The target is a tetratrico peptide repeat group 5 domain-containing protein from Bacillales.

Target sequence: MQKKFVDLAMKGLNMLDNHEQSYLLYQKGLLEFEKNEFQNALNCFIKSNQLSEHSRTYARIYECLLKLGKELEAKPYIKTAYTQNPKQDKVAIQYAESLILEGKSELAIDIIEKILRRNKTYNPARKLLEQIRYEIT

Starting nanobody binder, numbered sequentially along the chain: EVQLVESGGGLVQAGGSLRLFCAASGFTVSDYRIAWLRQAPGKRREWVALITPKGELFYADSVKDRFTISRDNAKNTVSLQMNSLKPEDTAIYFCARAEGVLVKLWGQGTQVTVSS

Structure prediction before any mutation:
Amino acid sequence: MQKKFVDLAMKGLNMLDNHEQSYLLYQKGLLEFEKNEFQNALNCFIKSNQLSEHSRTYARIYECLLKLGKELEAKPYIKTAYTQNPKQDKVAIQYAESLILEGKSELAIDIIEKILRRNKTYNPARKLLEQIRYEIT
Amino acid sequence: EVQLVESGGGLVQAGGSLRLFCAASGFTVSDYRIAWLRQAPGKRREWVALITPKGELFYADSVKDRFTISRDNAKNTVSLQMNSLKPEDTAIYFCARAEGVLVKLWGQGTQVTVSS
């Protein structure tokens, strides 16, 4: 009884610490990214995501890896970000862009059209769809 | 006068090689993402290869290990060496300047035809 209660209390305390540390690491990652310190930003976002996992943090890891020229390594991160939150338009367009480079334009079109059904005036999706349609004809 | 001009296309037998060139004017190629795309008859235009300002490279799976993109900063050109060509590589090849995957400047294209 007493040991199980202490173990449960320690898990609750660790959860609170992890969320606060994750938030601070995410904010530090944003500051490093603004300074173009992309390896430092990547390290911060990875640590942040290990403490408290978020779709937005997977998307930031993707962006850092692109800036570092590691496109192949970056692909699983944007796919995971999209899978966790497919209705966030920025993440969805980033995943669609990744699919276009892979030659999977039909899958990308499906995603872009879902974005435009939710938000008909989302310019990144409109511009990309216009380009894809031009490339078909 | 900002433009991209492709050259080096032509007819080649399967197994052969060609080298495409893309000459840029009005801007410095090393400042931009420069790519080769191709469009085969009845198909969508697809990304073939690209080079970033930092010199990082991407290749489509269908051309990996056969094609090589390179940049000559002194001549302000980007080239595509195409080896072990297959009939499936028959297409119009375009040089492009891009921001992400959004093409901002297209060349006119050069025809590559691979006969069996």
């Amino acid at each position: 009884m007493q040991k199980k209660f202490v173990d449960l209390a320690m898990k609750g305390l660790n959860m609170l610490d992890n969320h606060e540390q994750s938030y601070l690491l995410y904010q530090k990652g944003l500051l490093e990214f603004e300074k173009n310190e992309f390896q430092n930003a990547l390290n911060c976002f990875i640590k942040s995501n290990q403490l408290s996992e978020h779709s937005r943090t997977y998307a930031r890891i993707y962006e850092c890896l692109l800036k570092l020229g590691k496109e192949l390594e970056a692909k699983p991160y944007i796919k995971t970000a999209y899978t966790q939150n497919p209705k966030q338009d920025k993440v969805a367009i980033q995943y669609a862009e990744s699919l276009i480079l892979e030659g999977k334009s039909e899958l990308a079109i499906d995603i872009i059209e879902k974005i435009l059904r939710r938000n008909k005036t989302y310019n990144p999706a409109r511009k990309l769809l216009e380009q894809i349609r031009y490339e078909i004809t | 006068e900002v433009q991209l001009v492709e050259s080096g296309g032509g007819l080649v037998q399967a197994g052969g090689s060609l080298r495409l060139f893309c000459a840029a004017s009005g801007f410095t190629v090393s400042d931009y993402r420069i790519a080769w795309l191709r469009q085969a008859p009845g198909k969508r235009r697809e990304w073939v290869a690209l080079i970033t300002p930092k010199g990082e490279l991407f290749y489509a799976d269908s051309v990996k290990d056969r094609f090589t993109i390179s940049r000559d900063n002194a001549k302000n050109t980007v080239s595509l060496q195409m080896n072990s060509l297959k009939p499936e590589d028959t297409a119009i090849y375009f040089c492009a300047r891009a921001e992400g995957v959004l093409v901002k400047l297209w060349g006119q294209g050069t025809q590559v035809t691979v006969s069996s």

All structures and outcomes here are computed predictions, and none has been tested by experiment.

The first round makes T52I/F58N in the binder's CDR2 loop, where Thr52 has no steady target contact and Phe58 rests on the target's Leu101. The variant is predicted to perform far better than the starting design, and it becomes the baseline. Ile52 packs against target Gly69 and Glu71, while Asn58 only grazes Leu72, Lys75 and Leu101. In the binder's framework, Gln39 gains contacts with target Tyr134 and Ile136, and Arg45 shifts from Glu135 to Tyr134. The nonpolar isoleucine may fill space that threonine left open, but neither mutation can be credited alone.

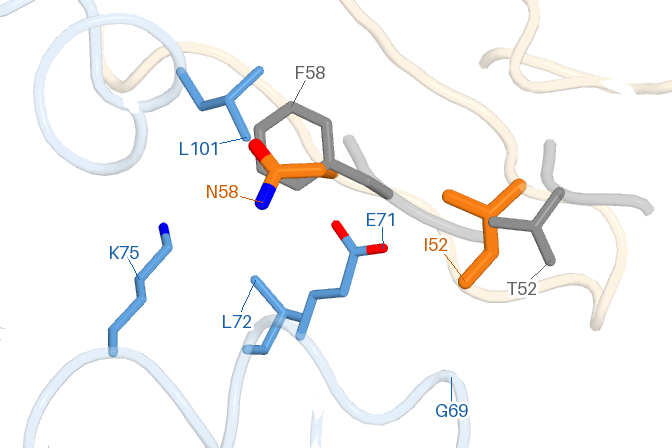
T52I/F58N near target Gly69, Glu71, Leu72, Lys75 and Leu101, with old side chains gray, new ones orange and target residues blue. In every panel, a dashed line is a polar contact in that particular model; the text counts only contacts that most of the models share.

Next comes E56N. In the baseline, binder Glu56 lies against target Lys70, Glu71 and Leu72, hydrogen bonding to the backbone of the latter two. By the model's reckoning, the variant is a far weaker binder than the baseline. It has no reliably placed complex. The target passes from loop into helix here, and such sites often expose backbone NH groups that welcome a carboxylate. Asparagine, shorter and neutral, probably serves them poorly.

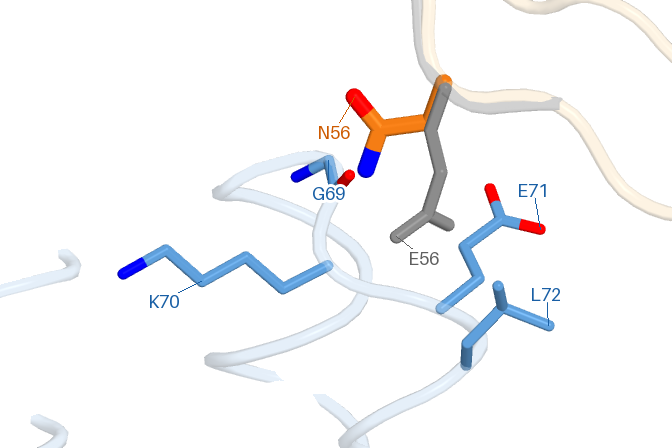
E56N overlaid on the baseline's pose, beside target Lys70, Glu71 and Leu72.

K54S shortens a CDR2 lysine that leans on target Leu68 and Gly69. Once it is made, the predicted interaction is undermined. Ser54 hydrogen bonds to the Gly69 backbone but gives up the packing, and binder Gln39 loses its bond to target Tyr134. A small polar group apparently cannot make up for the lysine's long hydrocarbon stem.

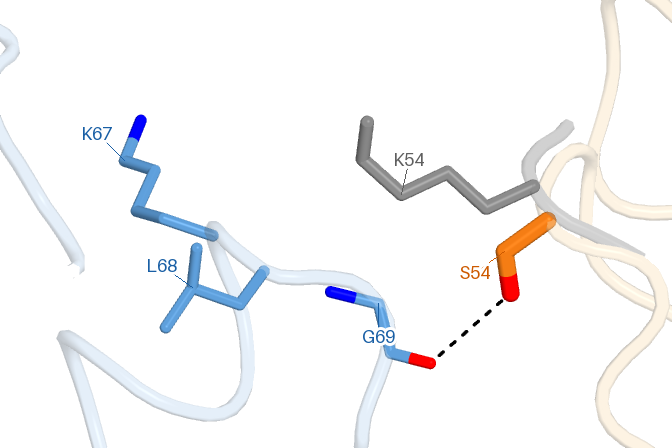
K54S beside target Lys67, Leu68 and Gly69.

E56D keeps the charge of the glutamate that meets target Lys70, Glu71 and Leu72, but removes one methylene group. Following this mutation, the modelled complex is much less stable. Asp56 retains the backbone hydrogen bond to Glu71 while losing the one to Leu72, along with the packing. Binder Gln39 and Arg45 also let go of target Tyr134. Charge alone seems insufficient without glutamate's reach.

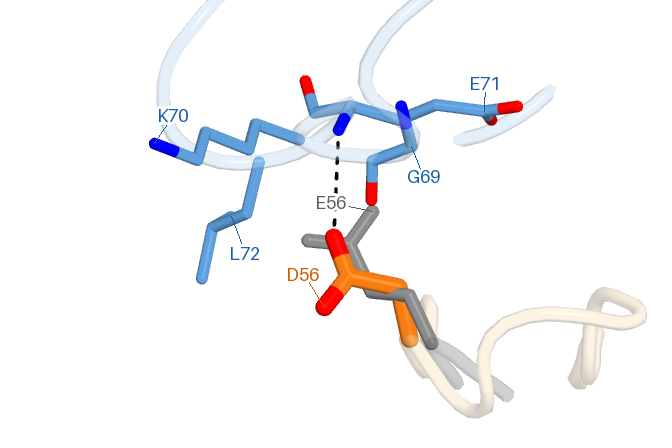
E56D beside target Lys70, Glu71 and Leu72.

E56M puts a flexible, nonpolar side chain in place of the same glutamate, with its packing and its bonds to the target backbone. It is likely a major setback. The model cannot settle on a docked arrangement. Methionine has comparable length but is a poor hydrogen bond acceptor, which suggests that reach alone is also insufficient.

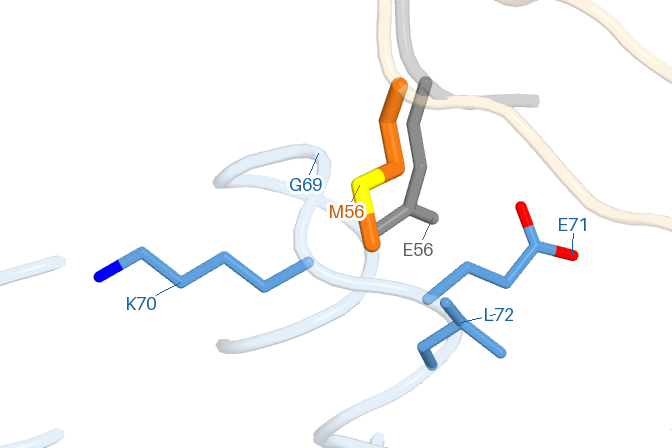
E56M beside target Lys70, Glu71 and Leu72.

E56R reverses the charge facing the backbone of target Glu71 and Leu72. The predicted affinity trails that of the baseline by a wide margin. No dependable binding geometry emerges. Arginine donates hydrogen bonds where the target probably needs an acceptor, and it brings a positive charge close to target Lys70.

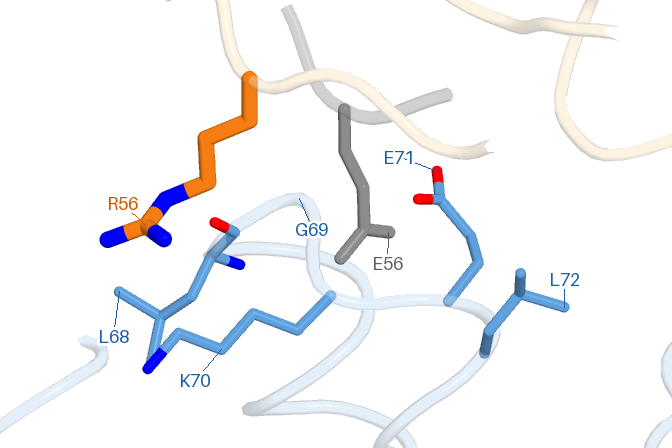
E56R beside target Leu68, Gly69, Lys70, Glu71 and Leu72.

The next round spans two binder loops with K54Y/L102Q. Lys54 touches target Leu68 and Gly69, while Leu102, in CDR3, rests against target Lys127, Leu128 and Gln131. The variant performs far worse than the baseline in the prediction. Its position on the target is uncertain. A rigid ring may fit poorly where lysine lay, or glutamine may spoil the leucine's nonpolar contact, and the two effects cannot be separated.

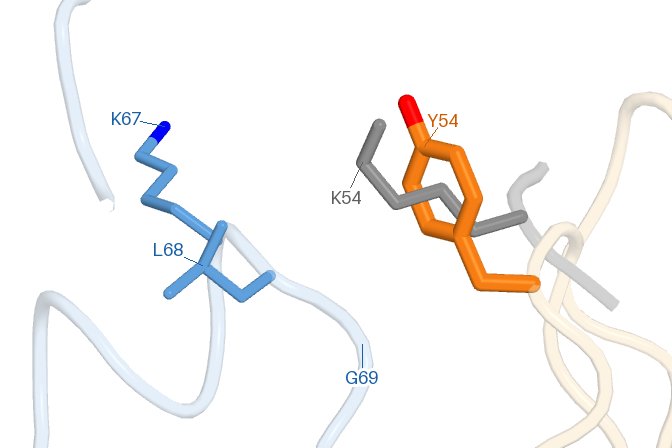
The K54Y mutation of the pair, beside target Lys67, Leu68 and Gly69.

V101G removes a CDR3 side chain that nestles against target Glu97, Leu101 and Leu128, at a residue whose backbone hydrogen bonds to target Gln131. The model rates the variant a much weaker binder than the baseline. It finds no convincing way to dock it. Glycine could in principle keep the backbone bond, so the likely causes are lost hydrophobic packing and a floppier loop.

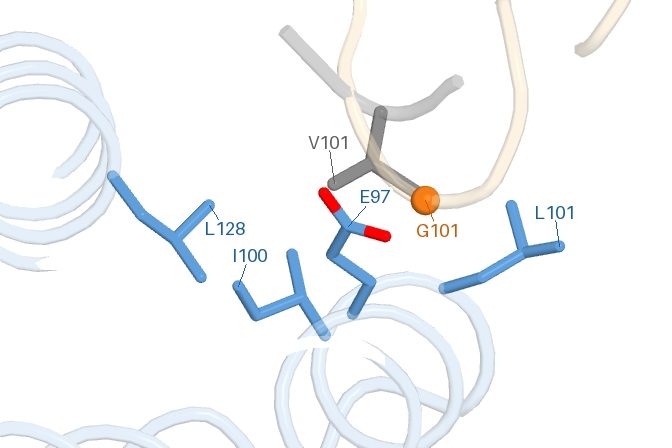
V101G near target Glu97, Ile100, Leu101 and Leu128.

N58G strips the side chain from binder Asn58, which only brushes target Leu72, Lys75 and Leu101. With this mutation, the predicted interaction is severely undermined. The complex is no longer well defined, which such light contacts do not explain. One possibility is that glycine loosens the stretch of CDR2 that positions Glu56.

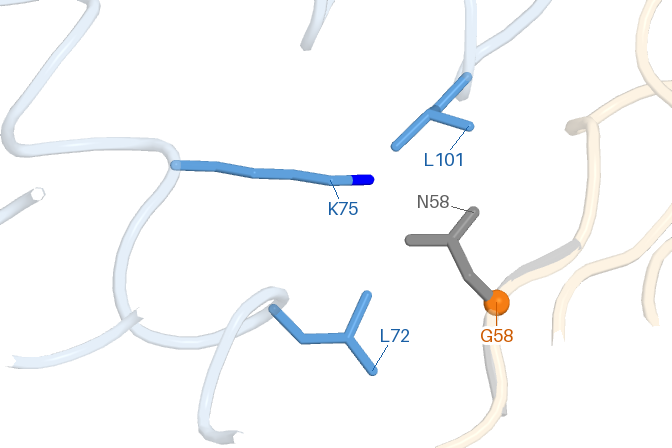
N58G overlaid on the baseline's pose, near target Leu72, Lys75 and Leu101.

R33F/E56Q alters two binder residues that converge on target Glu71. Arg33, in CDR1, forms a salt bridge with its side chain, while Glu56 bonds to its backbone and that of Leu72. Following these mutations, the computed complex is far less stable. It lacks a trustworthy arrangement. Phenylalanine cannot form the salt bridge, and glutamine keeps glutamate's shape without its charge. Either loss could be responsible.

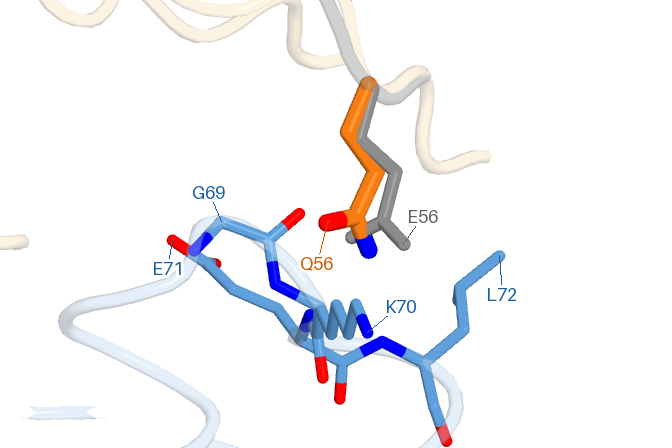
The E56Q mutation of the pair, overlaid on the baseline's pose beside target Lys70, Glu71 and Leu72.

N58I/K104Q replaces binder Asn58, in light contact with target Leu72, Lys75 and Leu101, and binder Lys104, a CDR3 residue close to the like charge of target Lys127. The pair is likely a wash, and the baseline stays. Ile58 packs on target Glu71 and Leu72, while Gln104 makes no lasting contact. However, binder Ile52 loses Glu71, and Gln39 loses Tyr134 and Ile136. These losses may offset the new packing and any relief from repulsion.

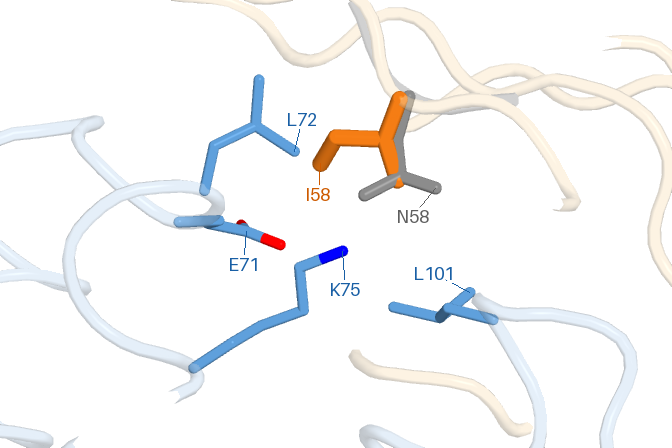
The N58I mutation of the pair, near target Glu71, Leu72, Lys75 and Leu101.

K54R/Y59Q changes the binder lysine lying on target Leu68 and Gly69, together with a CDR2 tyrosine that scarcely reaches target Leu101. The expected affinity falls well short of the baseline's. The model cannot place this variant with confidence. Arginine preserves the charge, but its broader tip may fit badly, or Tyr59 may support the binder's own structure. The contacts do not decide between these explanations.

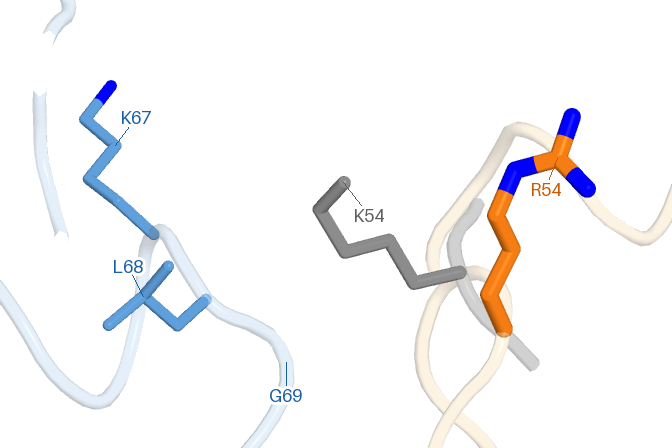
The K54R mutation of the pair, beside target Lys67, Leu68 and Gly69.

R33T changes only the binder arginine that pairs with target Glu71. Against the target, the variant is predicted to perform far worse than the baseline. No reliable complex is found. Threonine is short and uncharged, and this single mutation supports the inference that the salt bridge is an important anchor.

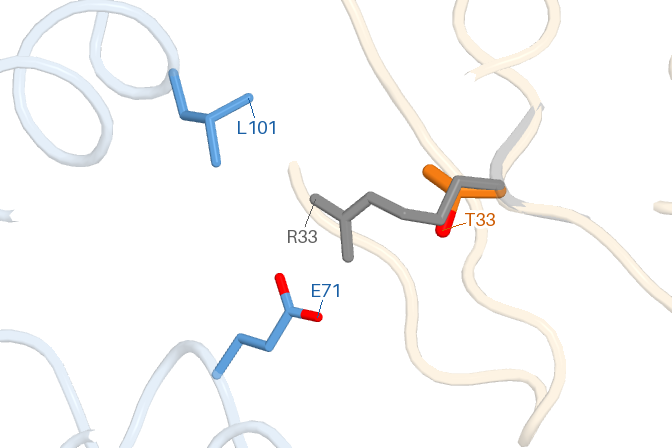
R33T overlaid on the baseline's pose, near target Glu71 and Leu101.

L50Y enlarges a CDR2 leucine that packs against target Leu101. By the model's reckoning, the variant is a stronger binder, and it becomes the new baseline. Tyr50 keeps the Leu101 contact and also packs against and hydrogen bonds to target Glu71. A nonpolar ring tipped with a hydroxyl plausibly suits this pair of unlike neighbors. Binder Glu46 gains a hydrogen bond to target Ser105, and Asn58 settles against Leu72. Meanwhile, binder Gln39 and Arg45 lose their contacts with Tyr134, and Arg44 loses Ile132, so those framework contacts appear dispensable.

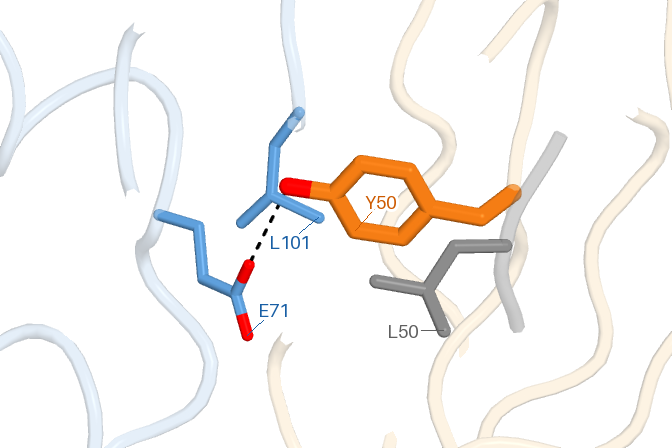
L50Y beside target Glu71 and Leu101.

G100Y adds a large side chain at a CDR3 glycine that has only a glancing contact with target Leu101. Once it is made, the predicted interaction is preserved at about the baseline's level, and the mutation is not carried forward. Tyr100 hydrogen bonds to target Tyr62 and packs on Leu66, Glu97 and Leu101. There is evidently room for the ring, but the contacts do not explain why filling it brings no clear gain.

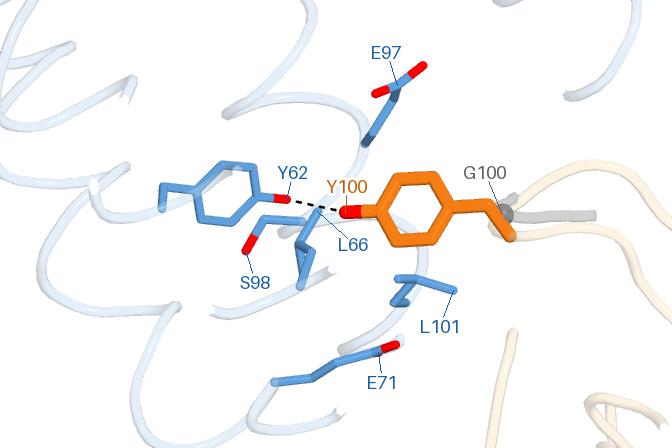
G100Y among target Tyr62, Leu66, Glu97 and Leu101.

V103L lengthens a CDR3 valine that, in the current baseline, just skims target Gln131. Following this mutation, the modelled complex is much less stable. The binder has no well-defined position on the target. So slight an original contact offers little explanation, although valine's compact, branched shape may help hold the loop that presents binder Val101 and Leu102.

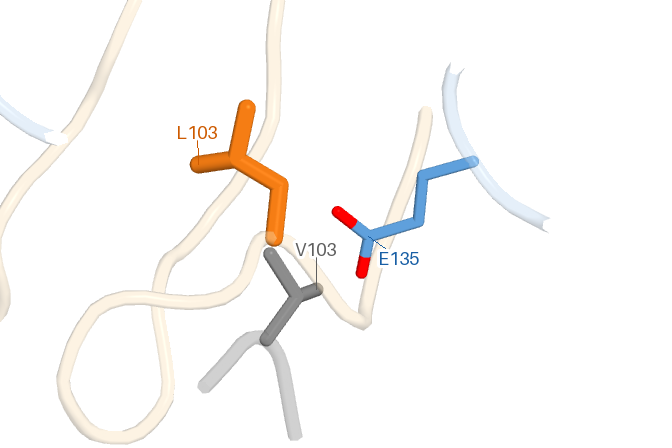
V103L near target Glu135.

The best design overall carries L50Y/T52I/F58N. It is predicted to bind far better than the starting design, with a confidently modelled interface.

Final sequence: EVQLVESGGGLVQAGGSLRLFCAASGFTVSDYRIAWLRQAPGKRREWVAYIIPKGELNYADSVKDRFTISRDNAKNTVSLQMNSLKPEDTAIYFCARAEGVLVKLWGQGTQVTVSS

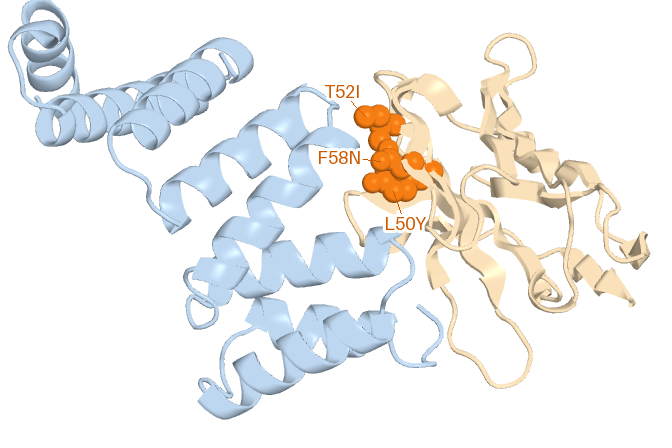
The whole final complex, with the target pale blue, the binder pale orange and side chains that differ from the start as orange spheres.

The predictions favor a binder that surrounds target Glu71 with complementary groups. Binder position 33 calls for arginine to form the salt bridge, and position 50 benefits from tyrosine, which links Glu71 to target Leu101. Position 56 appears to need both the charge and the length of glutamate to engage the backbone of Glu71 and Leu72. Beside them, the favored design has nonpolar Ile52 on target Gly69, the long Lys54 on Leu68, and Asn58 on Leu72.

The predictions also favor hydrophobic cover around target Leu101, supplied by binder Trp47, Tyr50 and Val101. Binder Val101 and Leu102 hold target Gln131, through a backbone hydrogen bond and packing respectively. In the framework, binder Glu46 pairs with target Ser105 and binder Asp61 with target Lys104, although no round tests those positions.

The mutations to avoid, on these predictions, are those that replace binder Glu56 or Arg33, shorten Lys54 to serine, put glycine at 58 or 101, or exchange Val103 for leucine. Added contacts, such as those of Tyr100, do not by themselves raise predicted affinity, and even a residue that hardly meets the target can be costly to change.